The target was a bacterial TNT domain-containing protein. Its site combined strand residues (K20 to F23, E72, A75 to E77, G87 to L89, Y91) with loops carrying E18, E25, E44 to P47 and P70, and the helical residue N50.

Target sequence: MDEAGHIIWPPNRGFAGEPKSTFLETGSRVDRYGYEGGTFVSPEGTPYLNRSLAPGTDLQPYNVYEVVKPVEVQAGEIAPWFDQPGGGLQYEFSKPINELIEDGTLRRVGP

Starting nanobody, numbered sequentially along the chain: QVQLQESGGGLVQAGGSLRLSCAASGSILGIFIADWDRQAPGKQRELVATISRSGSTKYADSVKGRFTISRDNAKNTVYLQMNSLKPEDTAVYYCNALILLRGGRYRDYWGQGTQVTVSS

Structure prediction before any mutation:
């Protein structure tokens, strides 16, 4: 947080290094704390502290998604930020999650 | 301590072949995703090839059909087979990998690079 109370977001979109292009395959499960206008997920069950999420994110919606159609993502190590250790894996979609659900690429499967 | 060590570089005549190796050592569970990058003098570093956990590959257009990335998960090693080499392929080649560490965390590593020189 800066002195005005604004969130100071991590550089490099939260990646600790250069993200790598890969595909999530059909049947893969990923999850997210946050609204579906966002683009970031992690492998289902990634420990919360390894996600380096902004304060209060644990109170936002939690959803699990299943990949229905293979989809290209940027993948990489999560940097330490927000006094969290990072070190989890994050995937960044090229489109918001709500659009990927609408076009059939992802589907909600839980919690 | 985790290290990536490249080997297999050297001097070769145009039209020749080299095979680069990148071996990951230390307390690791495995290589998740790996890249080969290269940097020629006075140029920016460029992505040459990438290989996913499942073995899917992508290549820069400049090397398609000539270079092949592969992996041996039992040896924690990634390879770059370079065929039909051209003087334009002269560069330092770097291995870069996202490593799954013992303990379940992921971390990005770079090797120190290996020189490839292609003479005309």
């Amino acid at each position: 947080m800066d002195e005005a109370g604004h969130i100071i977001w991590p550089p490099n979109r939260g990646f600790a290094g250069e993200p790598k292009s890969t595909f999530l395959e059909t049947g893969s499960r990923v999850d997210r704390y946050g609204y579906e206008g966002g683009t970031f997920v992690s492998p289902e069950g990634t420990p919360y502290l390894n996600r380096s999420l902004a304060p209060g994110t644990d109170l936002q919606p939690y959803n699990v998604y299943e990949v229905v159609k293979p989809v290209e993502v940027q993948a990489g190590e999560i940097a330490p930020w927000f006094d969290q250790p990072g070190g989890g894996l994050q995937y960044e979609f090229s489109k918001p999650i709500n659009e990927l659900i609408e076009d059939g690429t992802l589907r909600r499967v839980g919690p | 301590q985790v290290q990536l060590q490249e080997s297999g570089g050297g001097l070769v005549q145009a039209g020749g072949s080299l095979r680069l190796s990148c071996a990951a050592s230390g307390s690791i569970l495995g290589i998740f995703i790996a890249d080969w990058d290269r940097q020629a003098p006075g140029k920016q570093r460029e992505l040459v090839a990438t290989i996913s956990r499942s073995g899917s590959t992508k290549y820069a257009d400049s090397v398609k059909g000539r270079f092949t990335i592969s992996r041996d998960n039992a040896k924690n090693t990634v390879y770059l087979q370079m065929n039909s080499l051209k003087p334009e392929d002269t560069a330092v080649y770097y291995c870069n990998a996202l490593i799954l560490l013992r303990g379940g965390r992921y971390r990005d590593y770079w090797g120190q690079g290996t020189q490839v020189t292609v003479s005309s």

None of these binders was made or assayed, so every structure and outcome here is a prediction. All mutations were in the nanobody, and each step was built on and compared with the template, the best design up to that point.

## Step 1: L98T and D108S

L98T and D108S, both in CDR3, sharply decreased predicted affinity. L98 had rested on the target's G76 and E77, while D108 formed a salt bridge with target K20 and a backbone hydrogen bond to E77. The variant could not be placed reliably, perhaps because it gave up both hydrophobic cover and a charge pair.

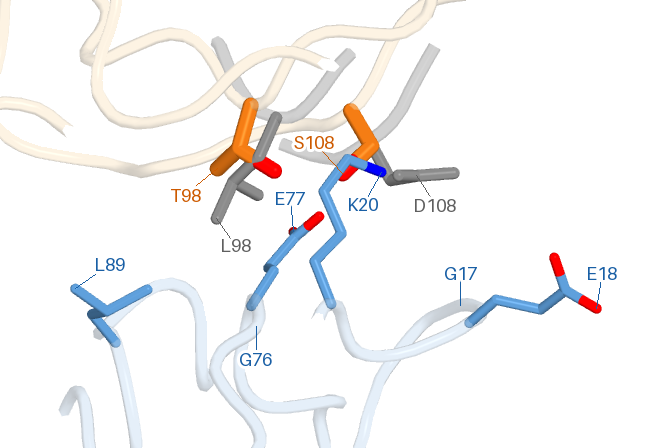
L98T and D108S near target K20, G76 and E77, with old side chains in gray, new ones in orange and target residues in blue. Only one of the repeated predictions is pictured each time, with dashes for its possible hydrogen bonds; the description keeps to bonds found in a majority of the models.

## Step 2: S52T and N96S

With S52T in CDR2 and N96S in CDR3, the modelled interaction got weaker. S52 had only grazed target T22, but N96 had hydrogen-bonded to target K20. Serine may be too short for that bond, though the variant's position was too uncertain to tell.

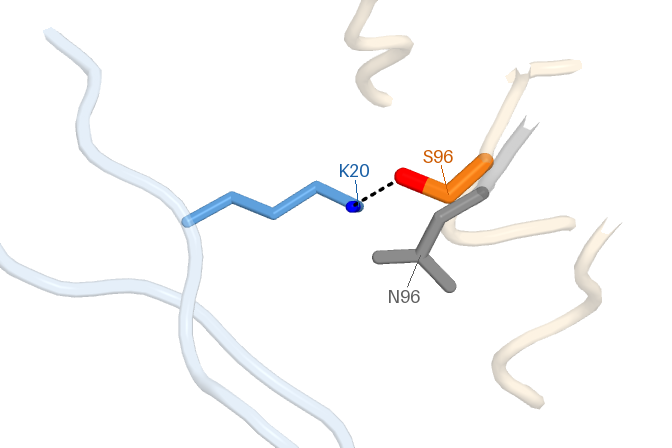
N96S beside target K20.

## Step 3: S52D and L98Q

S52D with L98Q scored far below the template in the prediction, and no dependable complex emerged. A charge had been added beside target T22, and a polar amide had replaced the leucine covering G76 and E77. Either could have been costly.

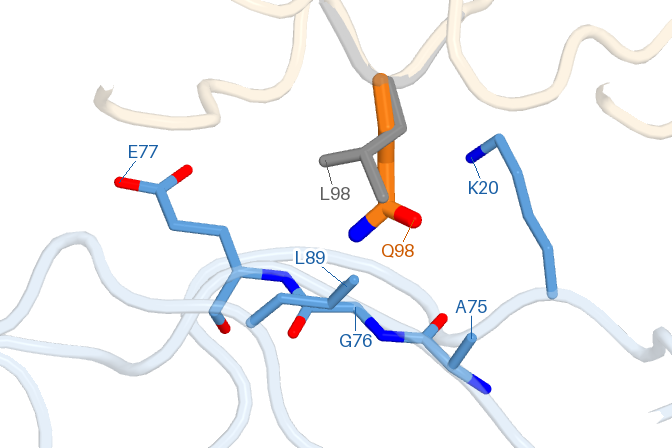
L98Q near target G76 and E77, with the variant overlaid on the template's pose.

## Step 4: F32W and N96D

Predicted affinity decreased steeply with F32W and N96D. F32, in CDR1, had leaned on target L89, where tryptophan would need more room. Aspartate at 96 could in principle pair with target K20, but it joined the binder's acidic D35 and D108 around that lysine. The placement was too doubtful to check either idea.

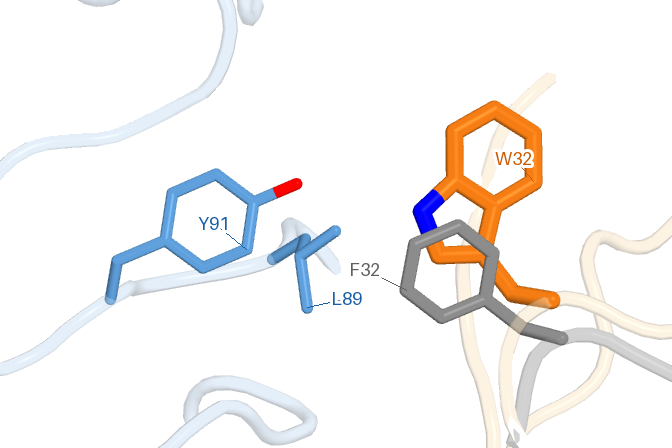
F32W beside target L89 and Y91.

## Step 5: I33E and L98V

I33E and L98V made the modelled interaction much weaker and left the binding mode unresolved. I33, in CDR1, had lain against target K20 and T22. Glutamate probably suited that nonpolar contact poorly, and valine may have fallen short of the target's G76 and E77.

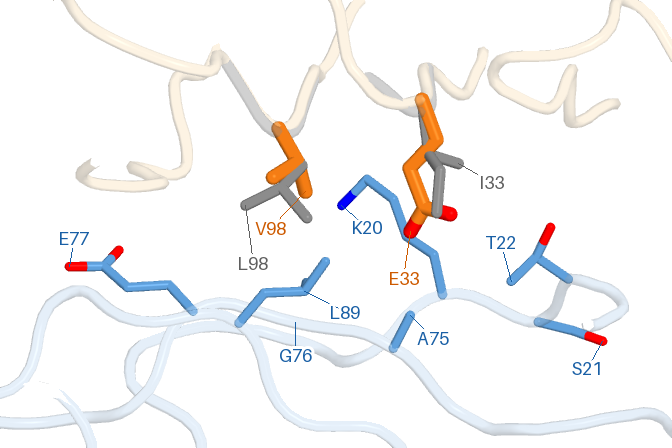
I33E and L98V near target K20, T22, G76 and E77, with the variant overlaid on the template's pose.

## Step 6: S56R and G104Y

S56R in CDR2 and G104Y in CDR3 greatly increased predicted affinity. Neither original residue had made a lasting contact. R56 now lay along target F23 and E25 and formed a salt bridge with E25, which also gained a hydrogen bond from the binder's S54. Y104 covered target G45, T46 and P47 and hydrogen-bonded to the E44 backbone. Both mutations extended the interface, so the credit could not be divided. This design became the template.

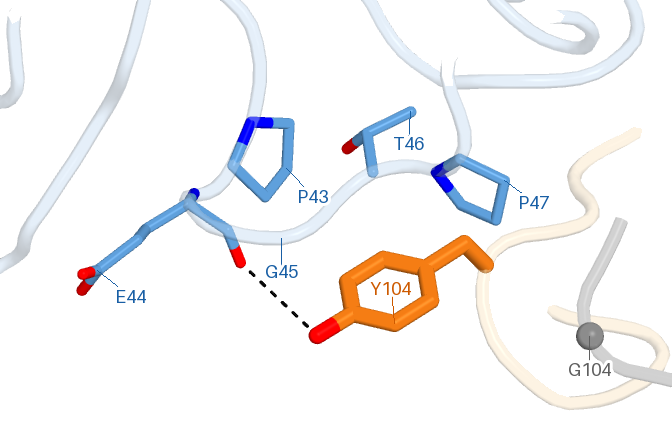
G104Y beside the target loop from P43 to P47.

## Step 7: R56L and Y104S

The modelled interaction got far weaker with R56L and Y104S. Leucine still touched target E25 but lost the salt bridge and the F23 contact. Serine only brushed target P47, G87 and G88. The new template's advantage thus seemed to depend on the charge, the ring or both.

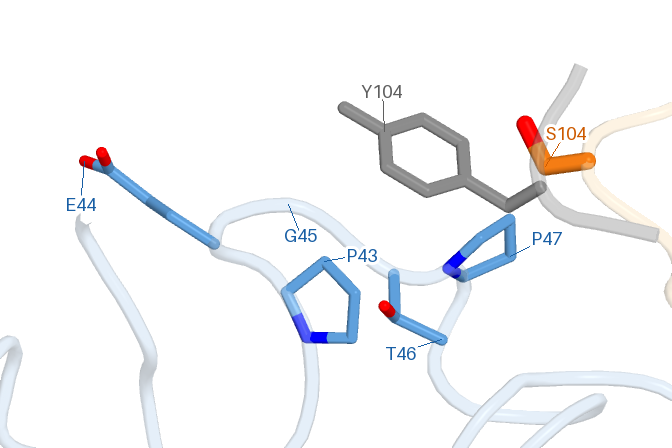
Y104S beside the target loop from P43 to P47.

## Step 8: Y104F and R105I

Y104F with R105I scored above the template in the prediction. F104 kept the contacts with target G45, T46 and P47 without the hydrogen bond to E44, suggesting that the hydroxyl was dispensable. I105, like the arginine it replaced, only skimmed target N50 and G87. The contacts did not explain the gain. Both mutations were carried forward in the new template.

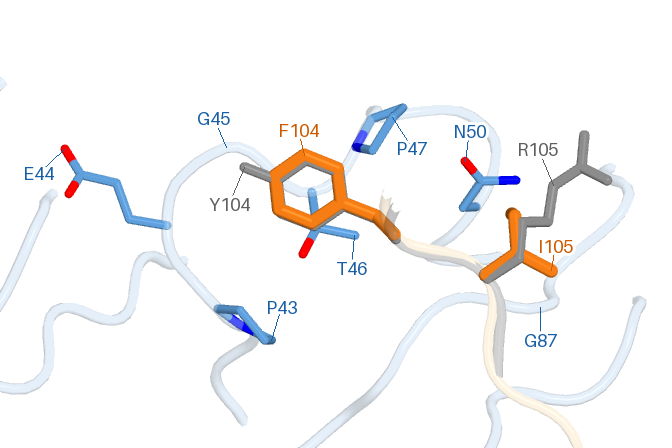
Y104F and R105I near target G45 to P47, N50 and G87.

## Step 9: K58F and Y106F

K58F and Y106F brought a large decrease in predicted affinity. K58, in CDR2, had formed a salt bridge with target E72, while Y106, in CDR3, had touched target L89 and made a backbone-to-backbone hydrogen bond with G87. The nanobody now sat differently, with F58 against target Q84 and P85 and F106 against P43. Losing the salt bridge may have allowed the shift, although the missing hydroxyl could also have mattered.

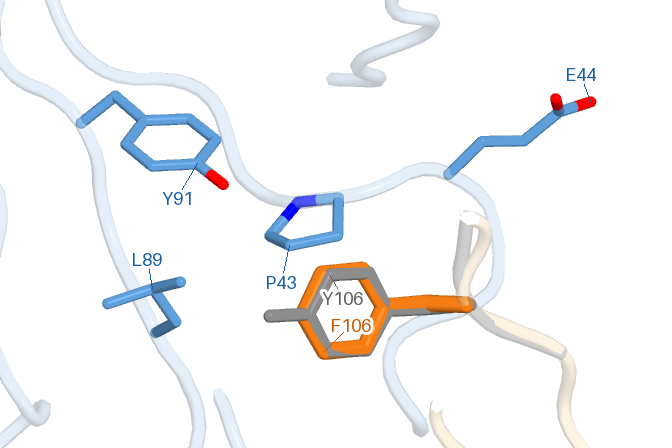
Y106F with target P43, E44, L89 and Y91, the earlier binder overlaid on the new pose.

## Step 10: I33E and I105L

Combining I33E with I105L weakened the modelled interaction greatly, and the variant had no trustworthy placement. I105L was a conservative change at a marginal contact. That made glutamate in place of the isoleucine on target K20 and T22 the likelier cause, consistent with step 5.

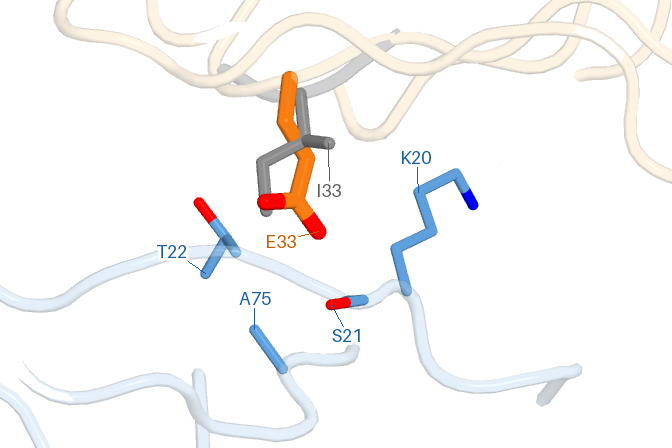
I33E near target K20 and T22, with the variant overlaid on the template's pose.

## Step 11: R56V and A97G

R56V and A97G decreased predicted affinity markedly. Valine lost hold of target F23 and E25, and glycine gave up the alanine's light touch on K20. The binder's L98 also left target G76 and E77, while F104 picked up P43. Glycine may have loosened CDR3, compounding the loss of the salt bridge.

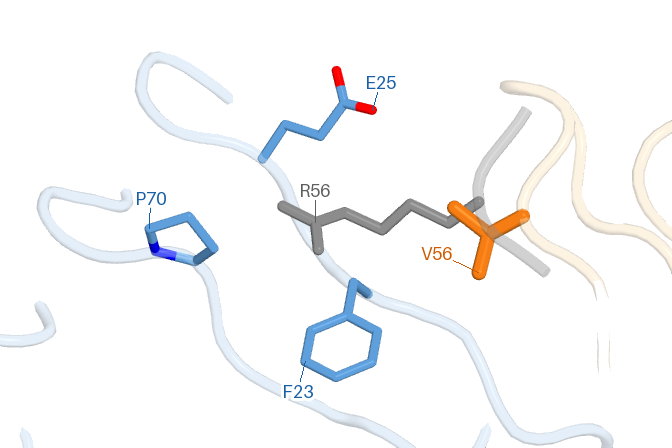
R56V near target F23, E25 and P70.

## Step 12: A97S and F104I

A97S with F104I scored below the template in the prediction. S97 grazed target K20 just as alanine had. I104 reached target P47 and N50 but no longer covered G45 and T46, probably because a branched side chain lacks the ring's broad, flat face.

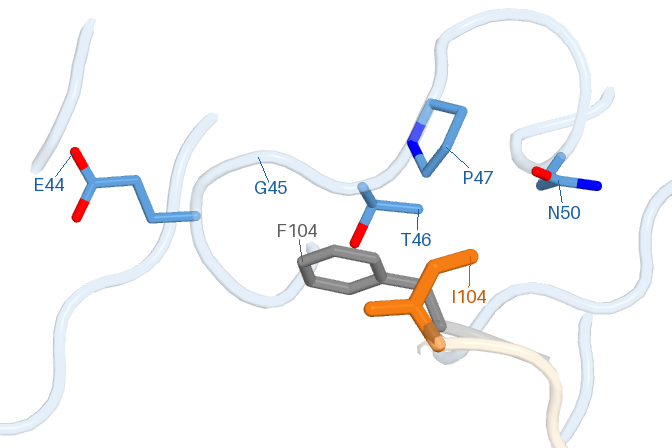
F104I near target G45 to P47 and N50.

## Step 13: L98M and Y106R

After L98M and Y106R, the modelled interaction was much weaker and its geometry uncertain. Methionine offered the target's G76 and E77 a more flexible chain than leucine. Arginine could in principle keep the backbone bond to target G87, but it replaced the ring on L89 with a charged side chain.

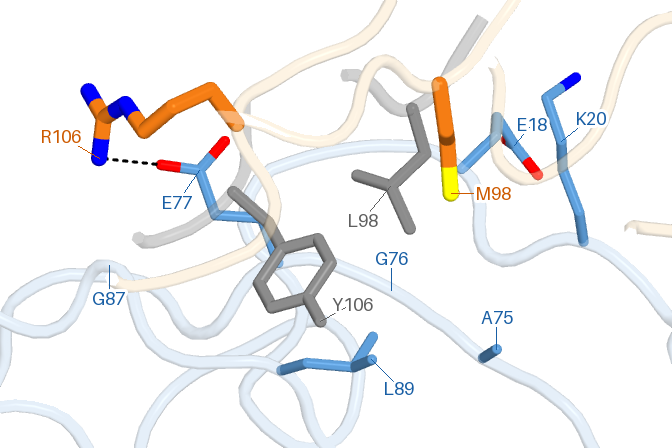
L98M and Y106R near target G76, E77, G87 and L89.

## Step 14: I33P and F104L

Predicted affinity decreased heavily with I33P and F104L. Proline kept the contacts with target K20 and T22, though it may have strained CDR1. Leucine retained only P47 of the target loop, again suggesting that an aliphatic residue covered it less well than a ring.

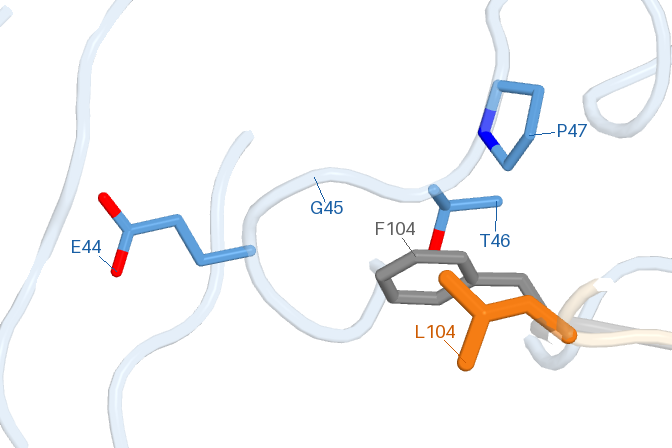
F104L beside the target loop from E44 to P47.

## Step 15: D35K and S52F

D35K and S52F scored far below the template in the prediction, with no convincing arrangement of the complex. D35, in CDR1, had sat against target K20, so lysine would bring like charges together. Phenylalanine may also have crowded target T22, which serine had scarcely reached.

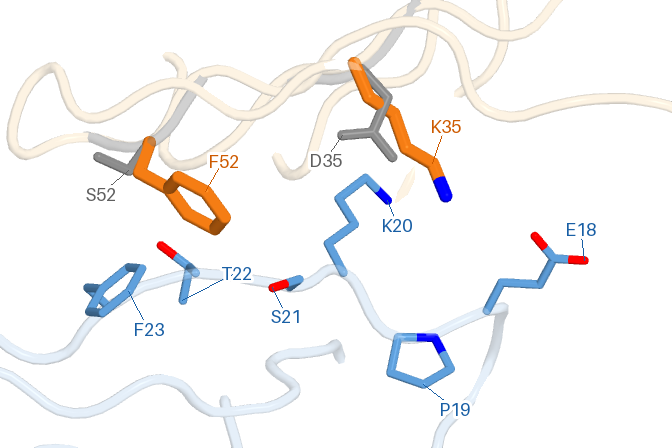
D35K and S52F near target K20 and T22, with the variant overlaid on the template's pose.

## Step 16: I33P and R107N

I33P with R107N left the modelled interaction far weaker. R107, in CDR3, had lain against target E77, and asparagine offered neither its length nor its complementary charge. This variant could not be positioned with any certainty, whereas P33 had kept its contacts in step 14, so R107N may have contributed.

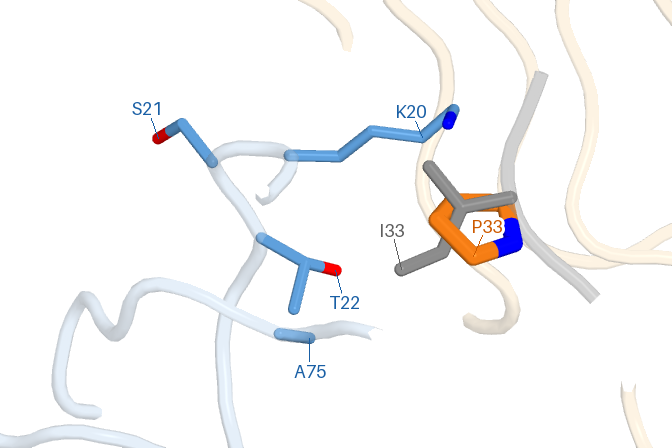
I33P near target K20 and T22, with the variant overlaid on the template's pose.

## Step 17: N96Q and I105Y

N96Q and I105Y decreased predicted affinity by a wide margin. Y105 gained a hydrogen bond to target N50 and rested on G87, but the longer Q96 lost the hydrogen bond to K20. The binder's D108 also came close to the like-charged target E77, although a similar repulsion between binder D37 and target E18 disappeared. Disruption around K20 probably outweighed the new contacts.

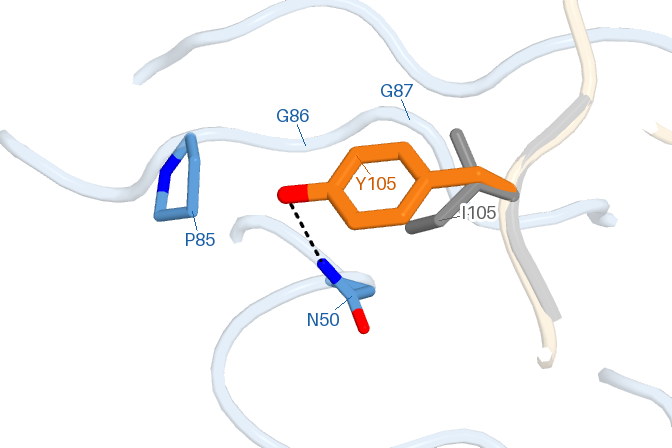
I105Y near target N50 and G87.

## What the target wanted

The best design was the template from step 8, carrying S56R, G104F and R105I relative to the start. Its predicted affinity was far higher than the starting nanobody's, and its interface was modelled with confidence.

Final sequence: QVQLQESGGGLVQAGGSLRLSCAASGSILGIFIADWDRQAPGKQRELVATISRSGRTKYADSVKGRFTISRDNAKNTVYLQMNSLKPEDTAVYYCNALILLRGFIYRDYWGQGTQVTVSS

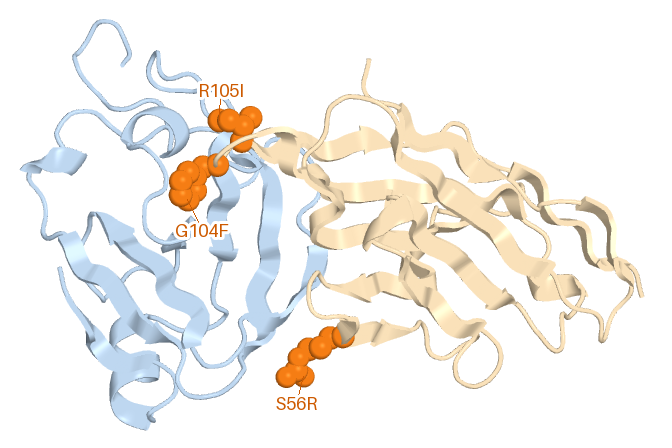
The final complex, with the target in pale blue, the binder in pale orange and side chains that differ from the start as orange spheres.

Because mutations came in pairs, the preferences at single positions remained inferences. The predictions favored surrounding target K20 with the binder's hydrophobic I33, acidic D35 and D108, and hydrogen-bonding N96. Next to these, they favored leucine at 98 over target G76 and E77, and the binder's F32 and Y106 rings on target L89.

The target's glutamates were best met by long, basic side chains: R56 at E25, K58 at E72, R107 at E77 and the framework's R45 at E18. The target loop from G45 to P47 suited an aromatic ring at binder position 104, with no need for a hydroxyl.

The predictions argued against small or aliphatic residues at 104, removing the positive charge at 56 or 58, placing lysine against target K20, putting glutamate or proline at 33, and replacing N96 or L98, even with close relatives.